The target is a DUF3310 domain-containing protein.

Target sequence: MERKYFEEEVLDYANNRKPKSWRVGQAVFNYIDNQYGVARDVQFKDNVDCFYDDKLIKDFLRLSYNRIRKKKGW

Starting nanobody (VHH), numbered sequentially along its chain: QVQLVESGGGLVQAGGSLRLSCAASGIIDSIKIMGWYRQAPGKERELVAGIELIYGMIYYADSVKGRFTISRDNAKNTVYLQMNSLKPEDTAVYYCAARKGGYGSDPYWGQGTQVTVSS

Here is the predicted structure of the unmutated complex.
């Protein structure tokens, strides 16, 4: 999967379908954790945590994509 | 500004258990993540377990899932690693680490505690 399609998938969820009580960064984190299982690797190994800080969403998406690519062979 | 003091390491036979403790002190109000890394001779330091302190999110390396449990004491700034069913491949120096949230924060490291698992 190309990076742009991954990011569109995640941001469609986070902007349009997330629970109202969640910030966008929390939705990005939880979606990637649930669907791809790499969110906590990025949180703890890369020290980038959009769950806490929406300003980190762009970096979180990039780092998540890189880890998913290695894991799934994209 | 942050000091980390590890304790609980030692020599144990395979199948045994150890409990590591890490007490954090100093200016700790901005610490968001604490965790345990380990480094075996000739290998890179690897993250073993972590805990995020605001929401309680937990991480385990695949090699320790089901055997190790990270926890914290809410009344103390102390994090624990319960290590059960220890294997010789768990032999390493174990380091406590603490991180501030956000931009460019480097970890604070403890001095490390040796864990040796004999067969």
């Amino acid at each position: 999967m190309e990076r742009k399609y991954f990011e569109e998938e995640v941001l469609d969820y986070a902007n349009n379908r997330k629970p109202k009580s969640w910030r966008v960064g929390q939705a990005v984190f939880n979606y990637i954790d649930n669907q791809y299982g790499v969110a906590r690797d990025v949180q703890f190994k890369d020290n980038v945590d959009c769950f806490y800080d929406d300003k980190l969403i762009k970096d979180f998406l990039r780092l998540s994509y890189n880890r998913i690519r290695k894991k799934k062979g994209w | 500004q942050v000091q980390l003091v590890e304790s609980g390491g030692g020599l144990v036979q395979a199948g045994g258990s150890l409990r590591l403790s890490c007490a954090a002190s100093g200016i700790i109000d901005s610490i968001k993540i604490m965790g345990w890394y380990r480094q075996a001779p000739g290998k890179e330091r690897e993250l073993v377990a972590g805990i995020e302190l605001i929401y309680g999110m937990i991480y385990y390396a695949d090699s320790v899932k089901g055997r190790f449990t990270i926890s914290r004491d809410n009344a103390k700034n102390t994090v624990y690693l319960q290590m059960n069913s220890l294997k010789p491949e768990d032999t390493a120096v174990y380091y406590c680490a603490a991180r501030k949230g956000g931009y460019g924060s480097d970890p604070y490291w403890g001095q490390g505690t040796q864990v040796t698992v004999s067969s």

All structures and outcomes here are model-based predictions, and none has been tested experimentally.

What's the binding verdict on G50L with Y55F, both in the nanobody's CDR2? Unfavorable: predicted binding is much weaker, and the starting design remains the incumbent. Binder G50 only grazes target F44, while binder Y55 rests against target F51 and Y52. The pair adds bulk where there was no side chain and removes a hydroxyl from an aromatic ring. The variant has no reliable pose, and this design alone cannot show which substitution is responsible.

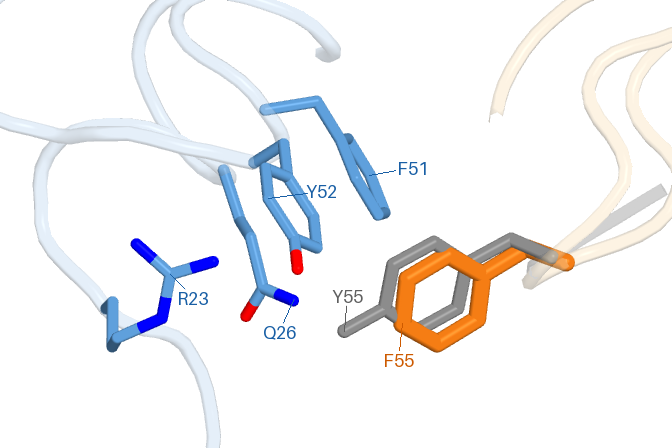
Y55F, laid onto the earlier design's pose, is shown with the old side chain in gray, the new one in orange, and target R23, Q26, F51 and Y52 in blue. Each close-up shows one of several predicted models, with close polar atoms joined by dashes; the text follows the consensus of the predictions, so the two can differ.

Does E52D in CDR2, together with P107Y in CDR3, compromise binding? It doesn't; predicted binding is much stronger, and this design becomes the incumbent. Binder E52 lay against target F44. The shorter aspartate instead touches and hydrogen-bonds to target Y52, although it sits near the like charge of target D49. Binder P107 had no lasting contact, whereas tyrosine reaches target N47 with both packing and a hydrogen bond.

Elsewhere, binder M57 gains contact with target R40 and Q43, and binder R99 bonds to the backbone of that Q43, while binder I54 slips off target Y52. The new polar contacts plausibly help, but neither substitution can be credited alone.

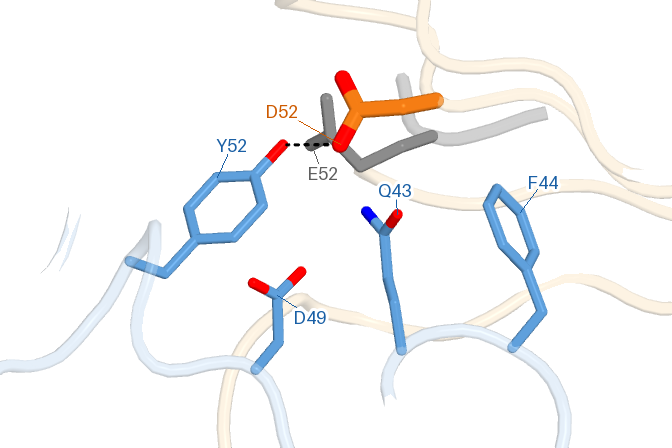
E52D is shown with target Q43, F44, D49 and Y52.

Should I58T, in CDR2, go into the affinity-maturation round? No; it is predicted to undermine binding severely. Binder residue 58 hydrogen-bonds to target R40 through its backbone, and threonine keeps that bond. Nearby, binder M57 loses target Q43 and binder I54 regains target Y52. These shifts hardly explain so large a loss, though the smaller, more polar side chain may support the loop less well.

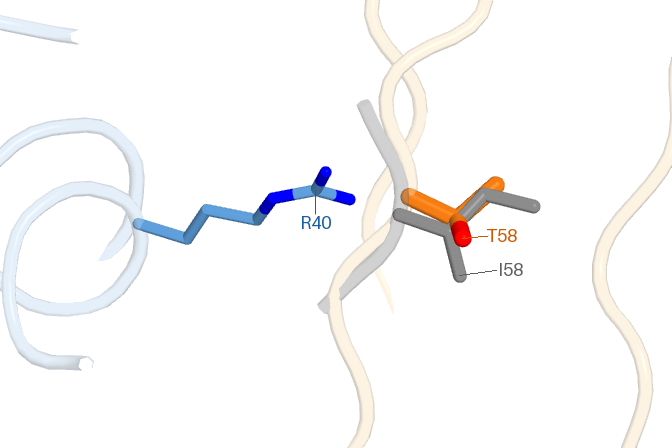
I58T is shown with target R40.

What's the verdict on Y103K, in CDR3? Favorable: modelled binding is stronger, and the lysine joins the incumbent. Binder Y103 leaned on target V48 and L56. Lysine gives up the valine, keeps the leucine and forms a salt bridge with target D59. A backbone hydrogen bond also appears between binder G102 and target D49. Lysine probably suits this spot because its hydrocarbon stem can lie against a nonpolar residue while its charged tip meets an acid.

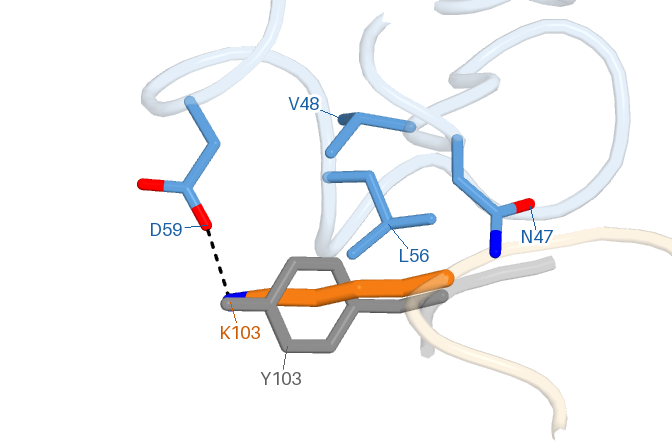
Y103K is shown with target N47, V48, L56 and D59.

Do the CDR2 substitutions D52Q and I54A together compromise binding? Yes, predicted binding suffers greatly, and neither is kept. In the incumbent, binder D52 hydrogen-bonds to target Q43 as well as Y52. Glutamine removes the like-charge pairing with target D49 and keeps the tyrosine contacts, but loses the bond to Q43. Alanine at binder position 54 sits against target Y52, which isoleucine only brushed.

Binder I33 picks up target Q43, but three other contacts disappear: binder M57 with target Q43, binder Y59 with target D41, and binder G102 with the target D49 backbone. The pair seems to unsettle the wider interface, and the blame cannot be divided.

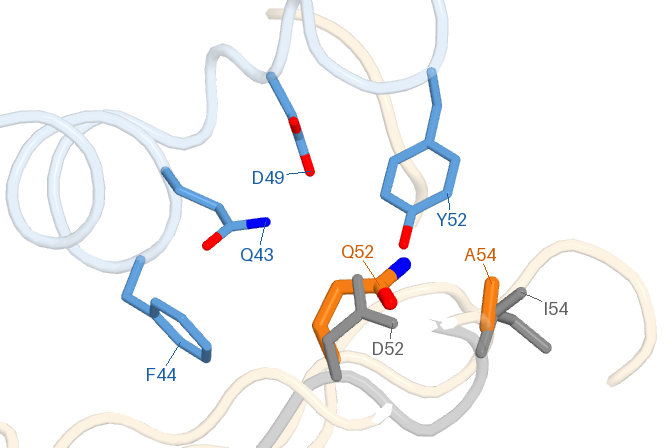
D52Q and I54A are shown with target Q43, F44, D49 and Y52.

Does M57I, in CDR2, belong in the maturation round? No; it is expected to weaken binding. Binder M57 nestles among target F29, R40, Q43, F44 and F51. Isoleucine keeps these neighbors except F44, and renewed contact between binder I54 and target Y52 does not compensate. Methionine's long, flexible chain probably fits this aromatic-rich patch better than a shorter, branched one.

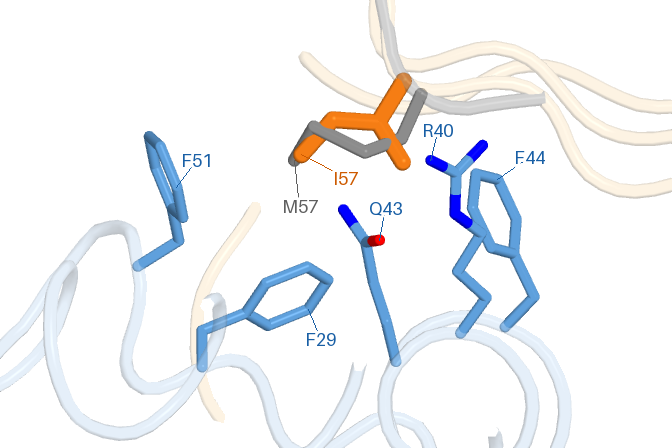
M57I is shown with target F29, R40, Q43, F44 and F51.

What's the binding verdict on G104P, in CDR3? Unfavorable: computed binding is weaker, so glycine stays. Binder G104 makes a backbone-to-backbone hydrogen bond with target N47, while proline holds no lasting contact. The damage spreads along the loop: binder G102 loses its bond to target D49, and binder K103 loses both target L56 and the salt bridge to target D59. Proline has no backbone NH and allows few backbone angles, so it likely pulls this stretch out of its bound shape.

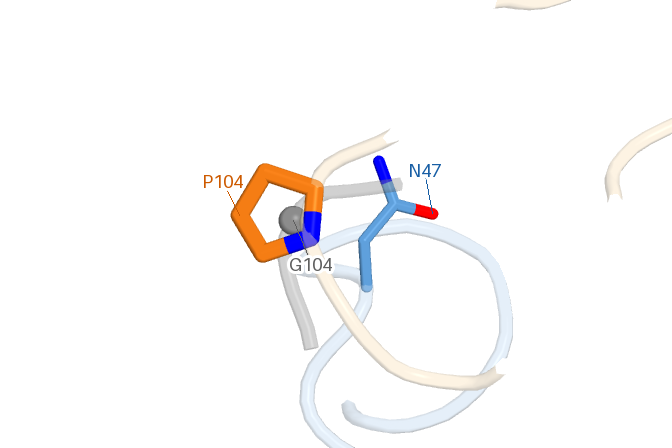
G104P is shown with target N47.

Does Y107W, in CDR3, compromise binding? No, predicted binding is essentially intact, but with no gain the incumbent keeps its tyrosine. In this comparison, binder Y107 only skims target F44 and N47, and tryptophan does the same. The position seems to lie at the rim of the interface, where a larger ring has room but finds nothing more to hold.

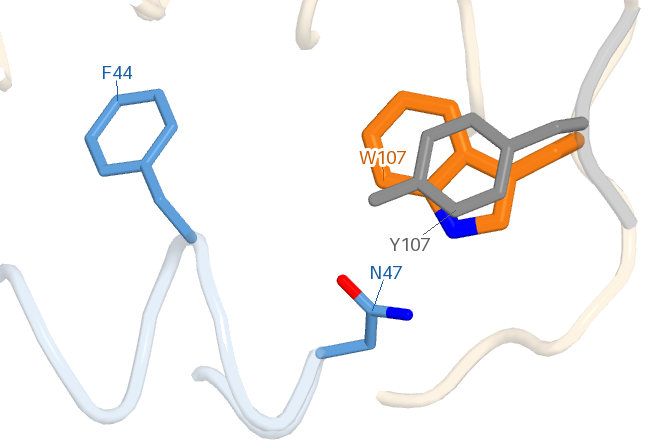
Y107W is shown with target F44 and N47.

Should I58L, in CDR2, go forward to maturation? No; it lowers the predicted affinity. The binder's backbone hydrogen bond to target R40 survives, so the contacts do not explain the result. Leucine matches isoleucine in size and is similarly nonpolar, which suggests that the exact side-chain shape matters, perhaps within the nanobody itself.

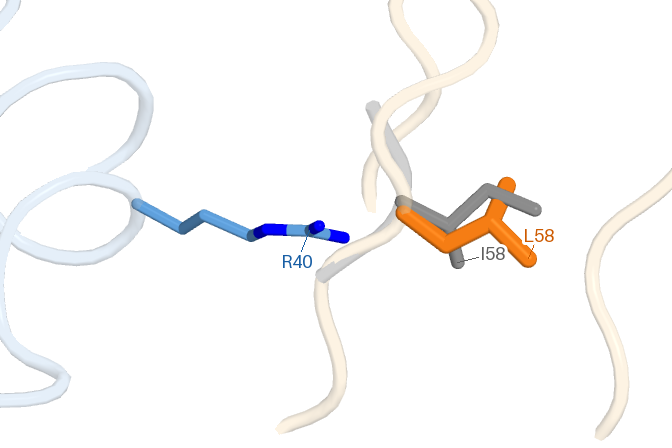
I58L is shown with target R40.

What's the verdict on R99F, in CDR3? Strongly unfavorable: predicted binding is much weaker, and arginine stays. Binder R99 hydrogen-bonds to the target Q43 backbone and to target N47, and also lies against that asparagine. With phenylalanine, no dependable pose emerges. Its side chain cannot donate hydrogen bonds, so it probably leaves these polar groups without a partner.

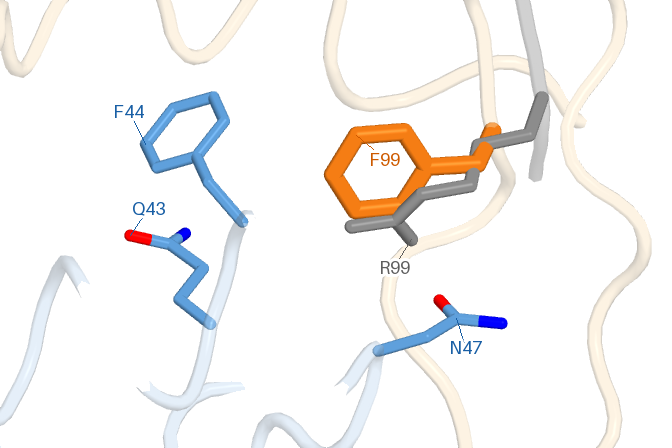
R99F is shown with target Q43, F44 and N47.

Does I58Y, in CDR2, compromise binding? Yes, and the predicted loss is large, so it is dropped. The backbone bond to target R40 persists once again, but binder M57 loses target Q43 and binder G104 loses its backbone bond to target N47. Threonine, leucine and tyrosine all fall short while keeping the same direct contact. Isoleucine may therefore help indirectly, by positioning the neighboring binder residues M57 and Y59.

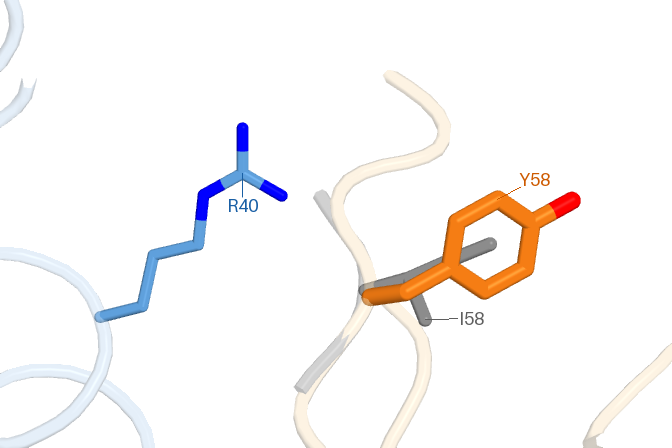
I58Y is shown with target R40.

Is Y59V, in CDR2, one for the maturation round? No; it is predicted to undermine binding badly. Binder Y59 spreads across target R40, D41, F44 and K45 on a helix, and the valine variant cannot be placed on the target with confidence. Tyrosine offers a broad ring to the phenylalanine and to the stems of the charged residues, with a polar tip that tolerates their charges. Valine likely lacks both the reach and the chemistry.

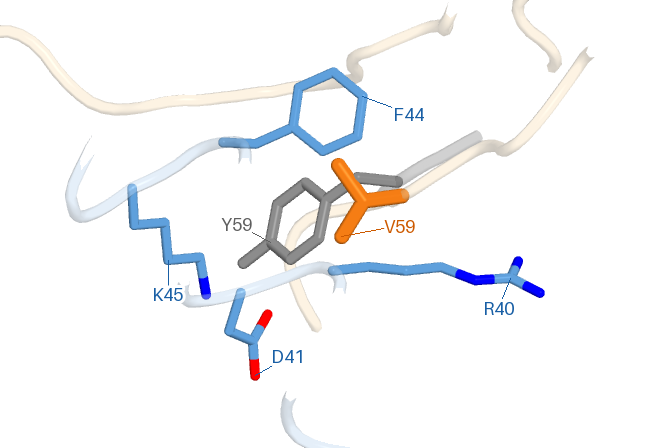
Y59V is shown with target R40, D41, F44 and K45.

What's the binding verdict on G101Y, in CDR3? Unfavorable: modelled binding is weaker, and the incumbent stands. Binder G101 hardly reaches target Y52. Tyrosine settles against it and hydrogen-bonds to target D53, and binder I54 also closes on target Y52. However, the backbone bonds from binder G102 to target D49 and from binder G104 to target N47 both vanish. The large ring appears to win its contacts by displacing the loop, which costs more than it earns.

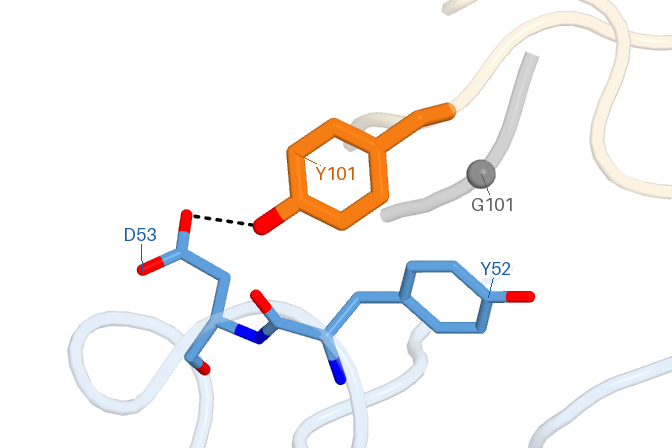
G101Y is shown with target Y52 and D53.

Does Y59L in CDR2, combined with R99L in CDR3, compromise binding? Yes, predicted binding falls steeply, and both are discarded. Binder Y59 covered target R40, D41, F44 and K45, while binder R99 bonded to target Q43 and N47. With two leucines, there is no trustworthy pose. Their effects cannot be separated, but the result agrees with the single substitutions at these positions: a purely nonpolar side chain seems a poor substitute at either.

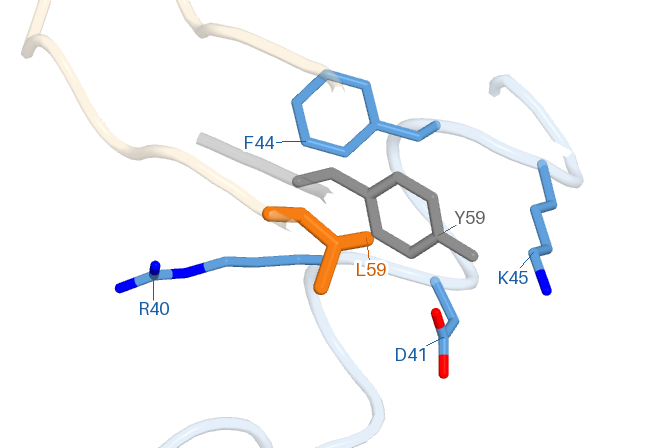
Y59L is shown with target R40, D41, F44 and K45.

Should D52S with Y55F, both in CDR2, enter the maturation round? No; the pair is expected to weaken binding greatly. Phenylalanine at binder position 55 keeps tyrosine's contacts with target F51 and Y52. Serine at binder position 52 still touches and bonds to target Y52 and avoids the like charge of target D49, but loses the bond to target Q43.

Binder I54 gains target Y52, yet binder M57 lets go of target R40 and Q43, and binder G102 loses its backbone bond to target D49. The losses resemble those in the design carrying D52Q, which casts suspicion on position 52 without isolating it.

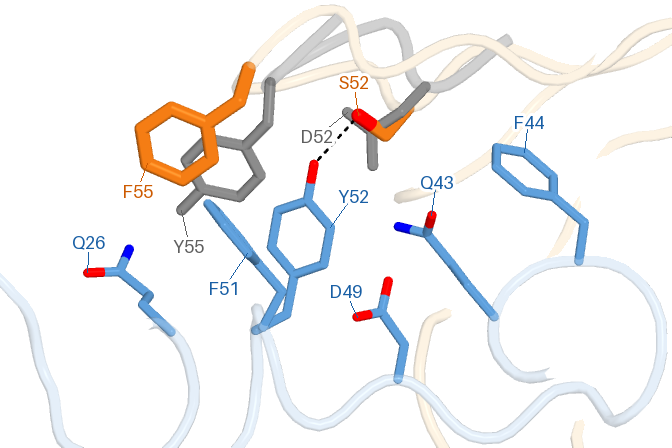
D52S and Y55F are shown with target Q26, Q43, F44, D49, F51 and Y52.

What's the verdict on Y55F alone? Indifferent: there is no real change in predicted binding, and the incumbent keeps its tyrosine. Either ring on the binder lies against target F51 and Y52, so the hydroxyl seems dispensable. This points to D52S as the main cause of the previous design's loss. It also implicates G50L in the first design, though less firmly, because that design had a different background.

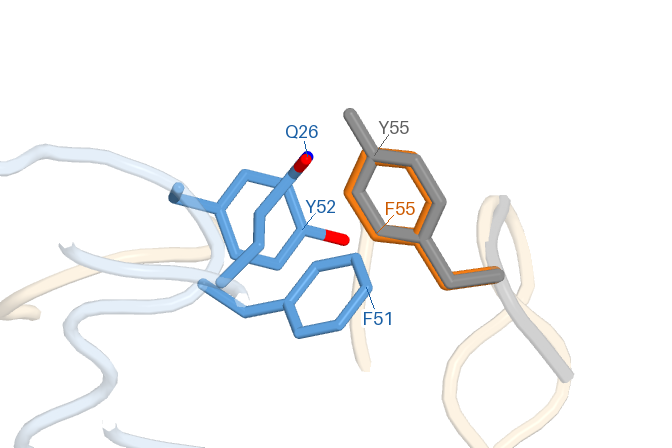
Y55F is shown with target Q26, F51 and Y52.

Does G101P, in CDR3, compromise binding? It doesn't; predicted binding is much stronger, and this design becomes the incumbent. Where binder G101 only brushed target Y52, proline fits against both that residue and target D49. Binder R99 now forms a salt bridge with target D49, binder G102 adds another hydrogen bond to it, and binder K103 lies closer against target D59. Binder D52 also no longer crowds the like charge of target D49.

The cost is the hydrogen bond from binder R99 to target N47 and the contact between binder M57 and target R40. Unlike tyrosine here, the compact proline ring seems to add contact without displacing the backbone, and it may stiffen the loop in a shape that fits.

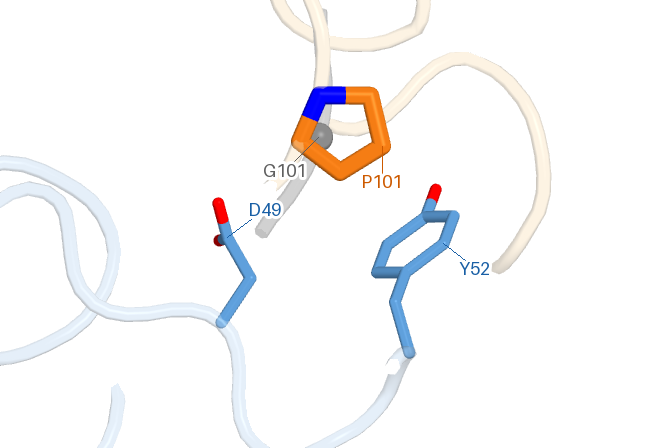
G101P is shown with target D49 and Y52.

The best design overall carries E52D, G101P, Y103K and P107Y. It is predicted to bind much more strongly than the starting nanobody, with a confidently modelled interface.

Final sequence: QVQLVESGGGLVQAGGSLRLSCAASGIIDSIKIMGWYRQAPGKERELVAGIDLIYGMIYYADSVKGRFTISRDNAKNTVYLQMNSLKPEDTAVYYCAARKPGKGSDYYWGQGTQVTVSS

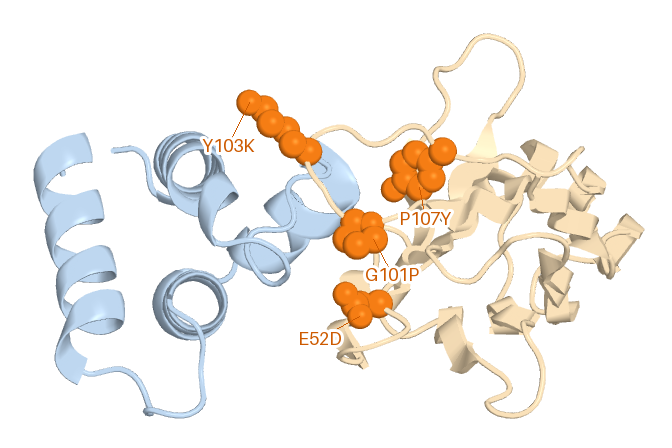
The whole final complex is shown with the target in pale blue, the binder in pale orange, and the side chains that differ from the start as orange spheres.

For this target, the predictions favor a CDR2 that covers the aromatic surface formed by target F29, F44, F51 and Y52. That means a flexible methionine at binder position 57, a tyrosine at 59 lying across the helix around target F44, and an aromatic ring at 55, with or without a hydroxyl. Aspartate is preferred at binder position 52, where it bonds to target Q43 and Y52. So is isoleucine at 58, even though only its backbone bonds to the target.

In CDR3, the predictions favor positive charges facing the target's acids, with binder R99 at target D49 and binder K103 at target D59. They also favor a compact proline at binder position 101, and the glycines at 102 and 104, whose backbones pair with target D49 and N47. Tyrosine and tryptophan serve about equally at binder position 107.

They argue against nonpolar replacements for binder R99, smaller aliphatic residues in place of binder Y59, proline at binder position 104, and probably bulk at 50. New side-chain contacts also look like a poor trade when they cost CDR3 its backbone hydrogen bonds to the target.